The target was the phage gp6-like head-tail connector protein from Bacillales.

Target sequence: MNSDIITDELLEEFKDRMKISHSAEDESLKKLLFESYEELQDMCGEFSLETSVTGKGLVMERSRYVYNDATEFFEANFKTALMRLGFKNYLATRGISDGGEEV

Starting minibinder sequence: SETKRLIKQLQKILKKVKSKDKKIKKQGVKEFVAVLKELAAVAAKNMKDKDKATLLEIMTETYKELKDKADRAAVLDAIIEFLEKNVAQ

Structure prediction before any mutation:
Amino acid sequence: MNSDIITDELLEEFKDRMKISHSAEDESLKKLLFESYEELQDMCGEFSLETSVTGKGLVMERSRYVYNDATEFFEANFKTALMRLGFKNYLATRGISDGGEEV
Amino acid sequence: SETKRLIKQLQKILKKVKSKDKKIKKQGVKEFVAVLKELAAVAAKNMKDKDKATLLEIMTETYKELKDKADRAAVLDAIIEFLEKNVAQ
């Protein structure tokens, strides 16, 4: 599995959101994060985890839903956010990005 | 048709959004949001591919022309609402 895309920093950020304080699941969590990233790119177009704040957030939210055995609810609950990611990714293919995704 | 009329209206509004006059640009943003919401309500799912392409370009150009954070947010929200109702299938 290409875990280099899923950095240790991203993994720790995800674990903090999940209240996970141990390392016993680290490899499976990286795999889960990577699978979420691949799925979102399939649905919404390619994006970089380093530059897409929206994309990174949705990767973690999908991963949280899968981890909690709630995968079937993710798309409906995040429909607006997924469409926003798709449009933002489309804009990036046109060279249009100015940091409007900053929190 | 009503769809084509609204798309032509959006093309004219884009000229206002491209204006260097801040007052005219702000009016263009308000008009864009209103007209795009009207277009979303007209059920544009049967739009011809050419009209879909024209609309996508108008939405992209409108967003590209905006620097103000509030204007960008309002335009983006209107675009996403339209896409949810008329493209996401």

Every structure and binding effect described here was predicted by computation, not measured.

## Variant 1: L55Q

Binder L55, in helix 3, had no steady contact with the target. L55Q underperformed the parent sequence in silico, and no reliable binding pose emerged. The contacts did not explain this, though the leucine may have supported the binder's own fold.

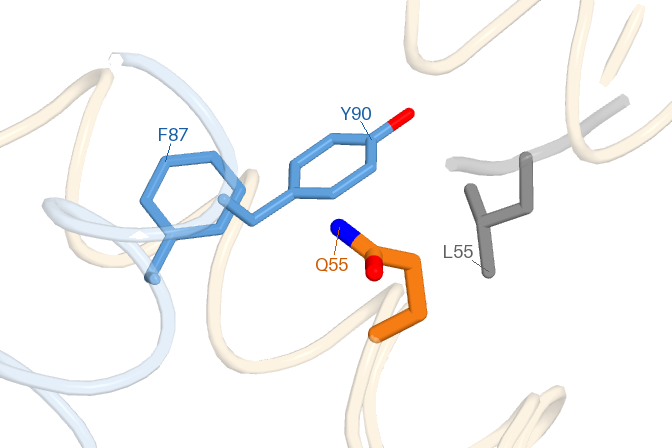
L55Q overlaid on the parent's pose near target F87 and Y90, with the old side chain gray, the new one orange and target residues blue. These views use one predicted model apiece and draw its polar contacts as dashes; a bond that most other predictions lack is treated as absent in the text.

## Variant 2: K64E+L83M

Binder K64, in helix 3, rested against target I96, while binder L83, in helix 4, touched target M83 and F87. The pair underperformed in silico and left the complex uncertain. Either the charge reversal or the more flexible methionine could have been responsible.

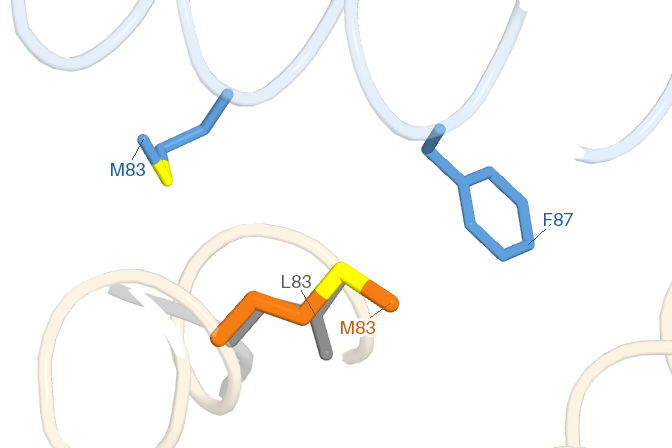
Binder edit L83M beside target M83 and F87.

## Variant 3: K64Y+I79V

These edits replaced binder K64, next to target I96, and shortened binder I79, which met target F87 from helix 4. The variant underperformed by a wide margin in silico, with no dependable pose. Valine may have covered F87 less well, or tyrosine may have fitted poorly beside I96.

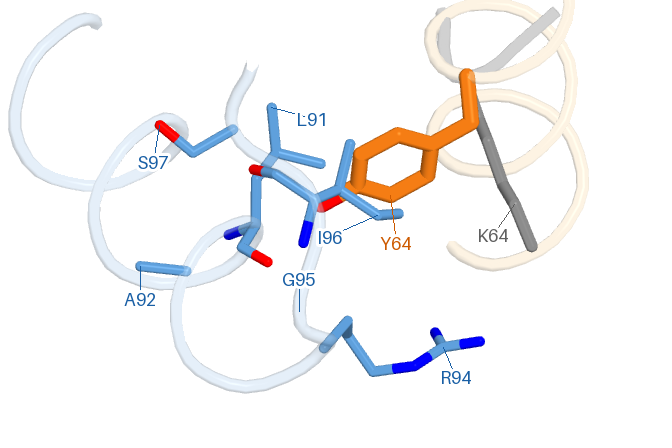
K64Y overlaid on the parent's pose near target L91, R94, I96 and S97.

## Variant 4: E57W+K64V

In helix 3, binder E57 formed a salt bridge with target R94, and binder K64 touched target I96. In silico, the double edit heavily underperformed the parent sequence. The binder could not be placed with confidence. Tryptophan could not keep the salt bridge and valine lacked lysine's reach, but their effects were not separated.

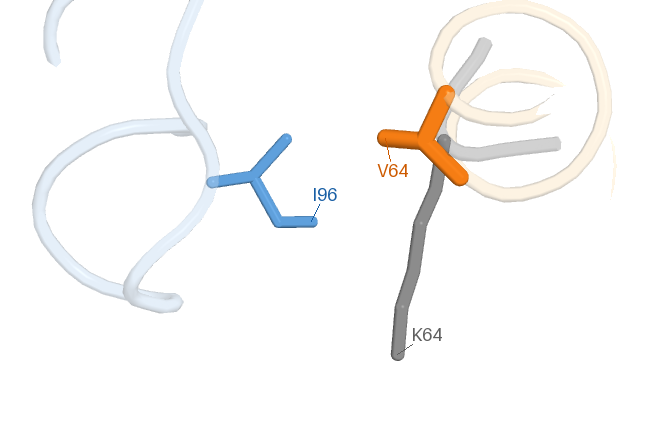
K64V beside target I96.

## Variant 5: E57T+T60L

Binder E57 paired with target R94, and binder T60, a helical turn away, lay against target L91. Changing both gave a variant that greatly underperformed in silico and had no trustworthy pose. Loss of the charge pair or crowding by the larger leucine could account for this.

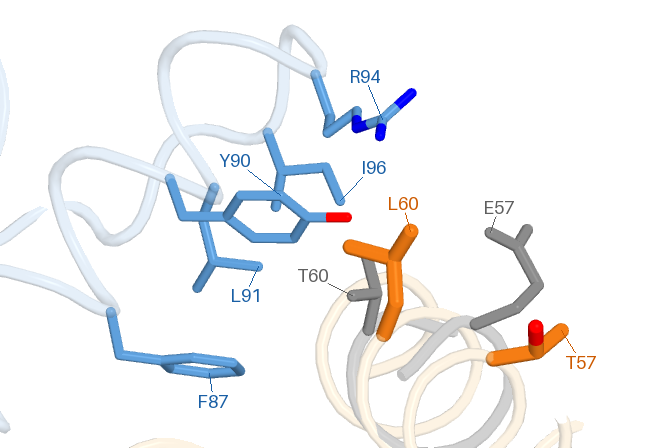
T60L and E57T near target F87, Y90, L91, R94 and I96.

## Variant 6: R72K

Binder R72, in helix 4, only grazed target D98. R72K underperformed in silico, and its placement was uncertain. So faint a contact explained little, although arginine offers more hydrogen-bonding options than lysine and may have suited this acidic loop better.

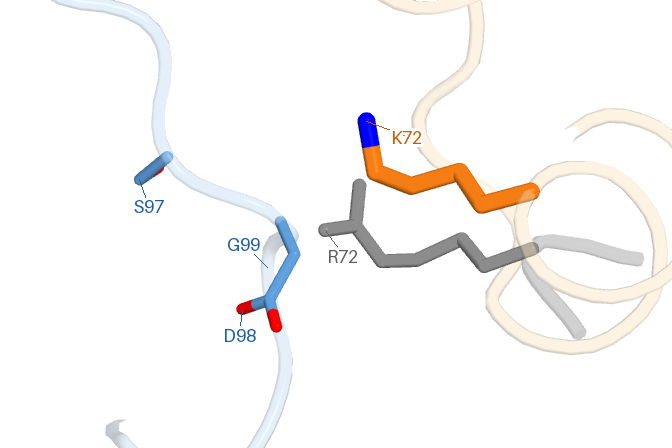
R72K beside target S97, D98 and G99.

## Variant 7: I80Q

From helix 4, binder I80 nestled against target M83, R84 and F87. Glutamine here underperformed severely in silico, yielding no reliable complex. A polar amide was probably a poor partner for this largely nonpolar patch.

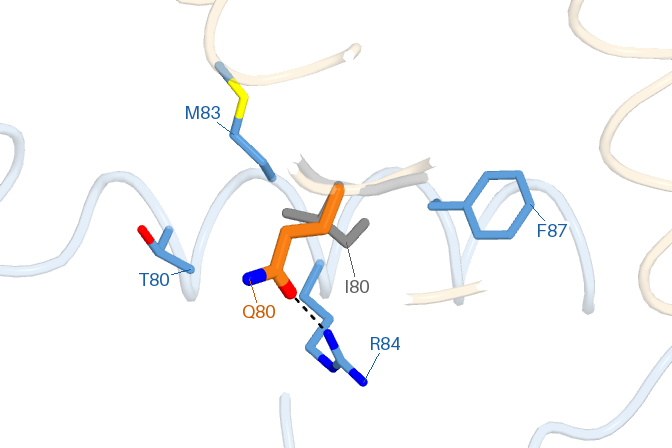
I80Q among target T80, M83, R84 and F87.

## Variant 8: I80L

This edit swapped binder I80 for its isomer, at the same patch of target M83, R84 and F87. It underperformed the parent sequence by far in silico, without a convincing pose. Hydrophobicity alone was apparently insufficient: leucine branches farther from the backbone, and its shape may not have fitted.

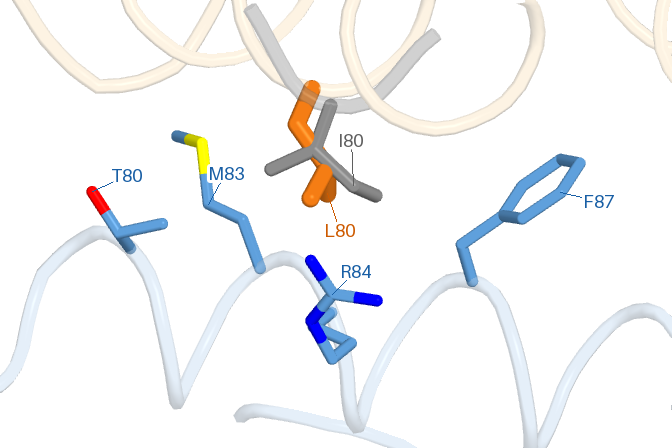
I80L among target T80, M83, R84 and F87.

## Variant 9: L76Y+L83F+E84V

All these edits lay in helix 4. Binder L76 touched target R84 and F87, and binder L83 touched target M83 and F87. Binder E84 lay against target T80 and M83, hydrogen-bonding to T80, including its backbone.

The combination outperformed in silico and became the parent sequence. Binder Y76 and F83 kept their predecessors' partners, and Y76 added a hydrogen bond to the target R84 backbone. Binder V84 gave up the bonds to T80 but packed against target K79, T80 and M83, with its backbone hydrogen-bonded to K79. Binder R72 also gained a bond to the target S97 backbone. Fuller coverage of the target helix plausibly helped, though no single edit could be credited.

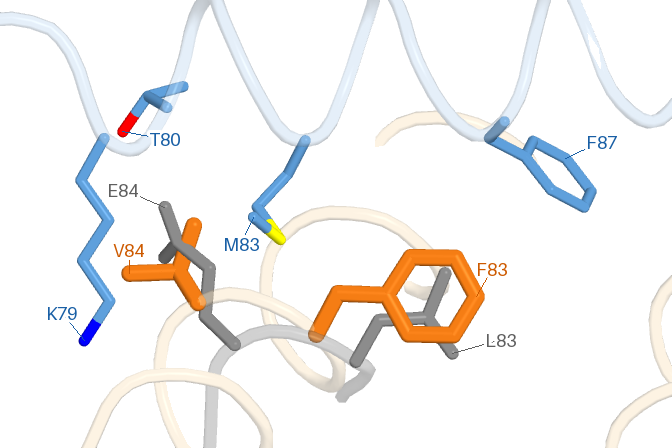
E84V and L83F beside target K79, T80, M83 and F87.

## Variant 10: K15L+I80V

Binder K15, in helix 1, had no steady target partner, whereas binder I80 contacted target M83, R84 and F87. This variant outperformed the parent sequence in silico, and both edits were carried forward. Binder L15 also made no steady contact, and V80 kept M83 and R84 but lost F87. The contacts did not explain the gain. Unlike glutamine or leucine, valine retained isoleucine's branching near the backbone, and it may have left room for the new aromatic neighbours.

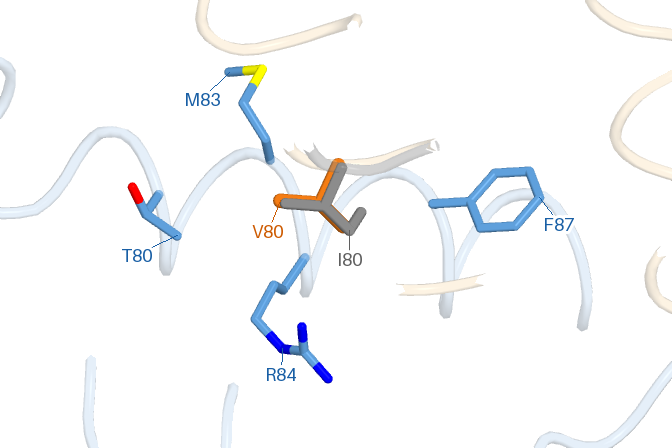
I80V among target T80, M83, R84 and F87.

## Variant 11: L56F

Binder L56, in helix 3, sat against target Y90. In silico, L56F underperformed drastically. The phenylalanine only brushed Y90, and a salt bridge that the parent made between binder E61 and target R94 disappeared. The rigid ring probably fitted poorly and disturbed how helix 3 lay on the target.

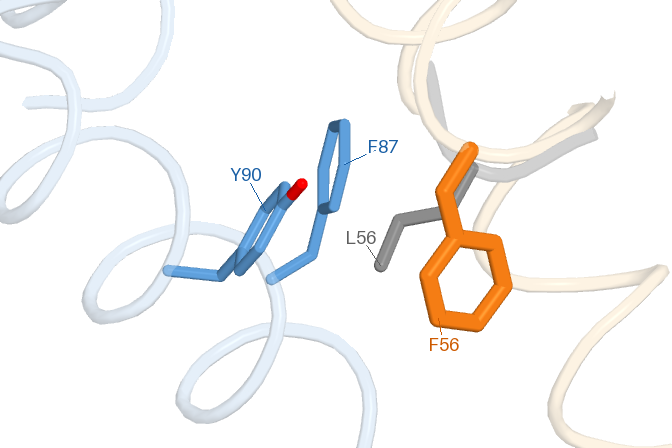
L56F near target F87 and Y90.

## Variant 12: Y63F+D77E

Binder Y63, in helix 3, contacted target L91, I96 and D98, while binder D77, in helix 4, formed a salt bridge with target R84. Together the edits underperformed in silico. Binder F63 kept the same partners, but E77 scarcely reached R84. Binder T60, E61 and V80 lost contacts with target Y90, R94 and M83, respectively. The longer acid may have been misaligned, though the missing tyrosine hydroxyl could also have mattered.

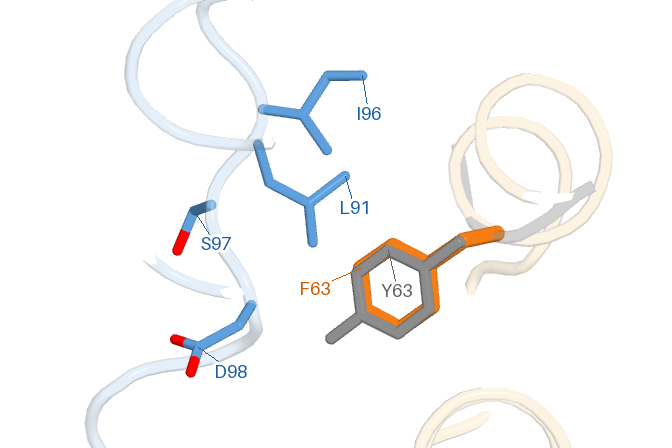
Y63F beside target L91, I96, S97 and D98.

## Variant 13: D77N

This edit replaced binder D77, the salt-bridge partner of target R84, with a neutral residue of similar size. D77N outperformed in silico and was adopted as the parent sequence.

Binder N77 held R84 through a hydrogen bond. Binder Y63 gained packing against target G99 and hydrogen bonds to target E102 and the G100 backbone. Meanwhile binder T60, E61 and R72 lost contacts with target Y90, R94 and S97, respectively. Removing a negative charge may have let the target's acidic loop settle closer, while the short side chain still suited R84.

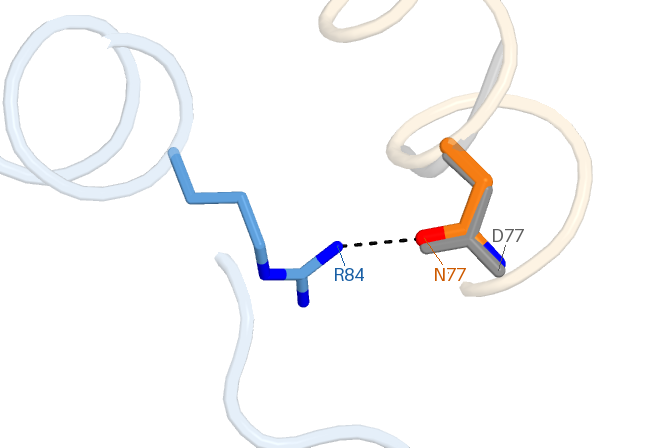
D77N beside target R84.

## Variant 14: Y63I+F83Y

Binder Y63 packed against target L91, I96, G99 and E102, and hydrogen-bonded to E102 and the G100 backbone. Binder F83 touched target M83 and F87. The variant underperformed the parent sequence sharply in silico.

Binder I63 only skimmed target F87, L91 and I96, and binder Y83 retained just target M83. Binder R72 regained the target S97 backbone but lost salt bridges to target D98 and E102. Isoleucine probably lacked the reach and polar tip to hold the loop, although the added hydroxyl at binder position 83 may have shared the blame.

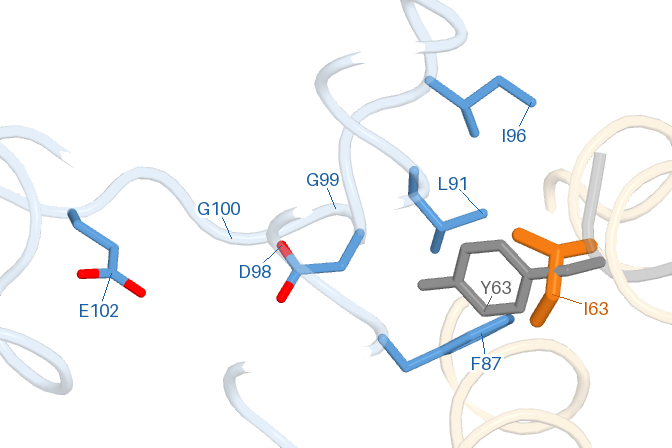
Y63I near target F87, L91, I96, D98, G99, G100 and E102.

## Variant 15: Y76L

Binder Y76 now touched target R84, F87, K88, L91, G99 and G100, with hydrogen bonds to the R84 and K88 backbones. Restoring the original leucine produced a variant that strongly underperformed in silico. Binder L76 kept only F87, while binder T60 lost target R94 and binder Y63 lost G99 and G100. This single edit suggested that the tyrosine bridged the target's helix and loop, a gap too wide for leucine.

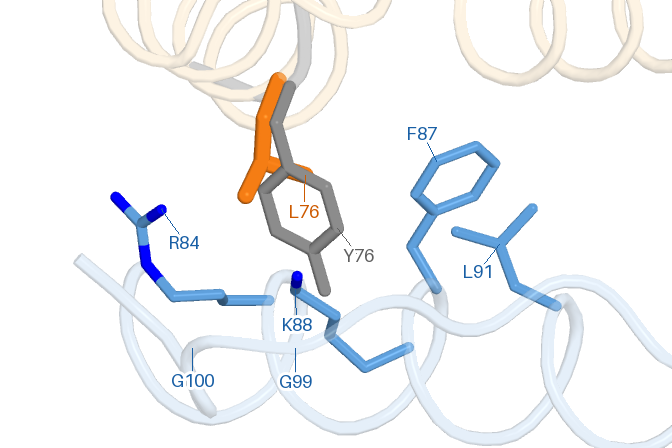
Y76L near target R84, F87, K88, L91, G99 and G100.

## Variant 16: Y63L+Y76A+F83Y

Binder Y63 and Y76 both spanned target L91 and the loop around G99 and G100, and binder F83 met target M83 and F87. In silico this variant underperformed by a large margin, and no credible pose was found. Removing both bridging rings likely stripped away much of the interface, though the share of each edit was unknown.

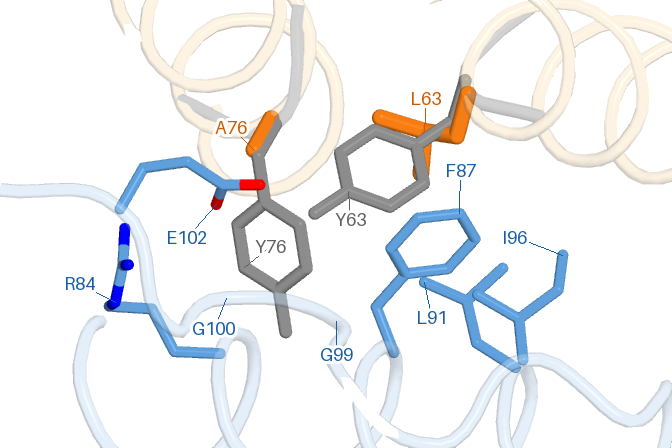
Y76A and Y63L overlaid on the parent's pose near target R84, F87, L91, I96, G99, G100 and E102.

## Variant 17: K64H+Y76F

Binder K64 touched target I96, and binder Y76 linked the target's R84 and K88 backbones to its loop glycines. The pair underperformed the parent sequence in silico.

Binder H64 still touched I96. Binder F76 packed against target R84, F87 and L91 but lost the hydrogen bonds and the contacts with K88, G99 and G100. Binder T60 regained target Y90, while binder Y63 let go of target G99 and E102. The missing hydroxyl was a likely cause, though histidine was not tested alone.

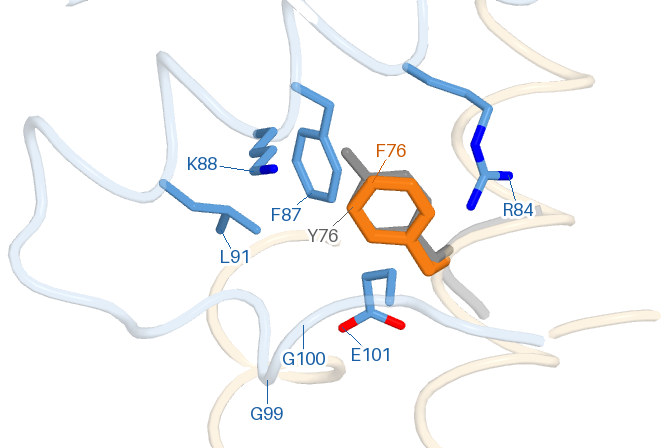
Y76F near target R84, F87, K88, L91, G99, G100 and E101.

## Final design and what the predictions favored

The best design was variant 13, carrying K15L+L76Y+D77N+I80V+L83F+E84V. It far outperformed the starting design in silico, with a confidently predicted interface.

Final sequence: SETKRLIKQLQKILLKVKSKDKKIKKQGVKEFVAVLKELAAVAAKNMKDKDKATLLEIMTETYKELKDKADRAAVYNAIVEFFVKNVAQ

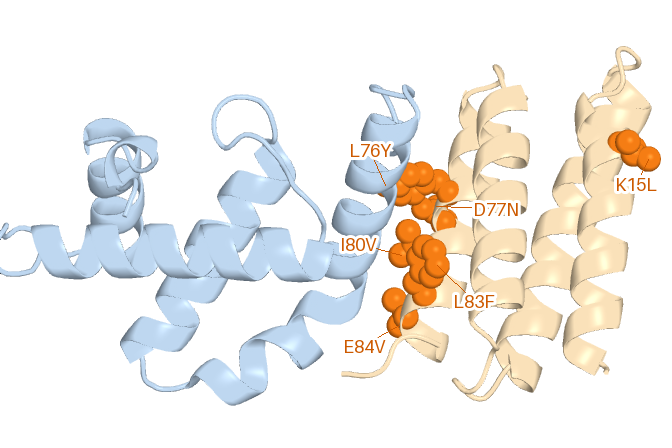
The final complex, with the target pale blue, the binder pale orange and side chains that differ from the start as orange spheres.

The predictions favored a binder whose helices 3 and 4 covered both the target's helical surface from K79 to R94 and its loop from I96 to E102. Tyrosines at binder positions 63 and 76 linked these regions, combining broad packing with hydrogen bonds. The evidence was firmest for Y76, since Y63 was only edited alongside other residues. Binder R72 complemented target D98 and E102, and short, neutral N77 suited target R84 better than aspartate.

Around target M83 and F87, the favored design placed nonpolar residues: binder I79, V80, F83 and V84. Binder L56, T60 and K64 covered target Y90, L91 and I96, respectively.

The predictions argued against glutamine at binder position 55, phenylalanine at 56, lysine at 72, leucine at 76, and glutamine or leucine at 80, the last two tested in the starting sequence. Every combination that removed binder Y63 or K64 also underperformed in silico. Overall, the modelled target preferred closely fitted nonpolar side chains on its helix and polar-tipped rings reaching toward its loop.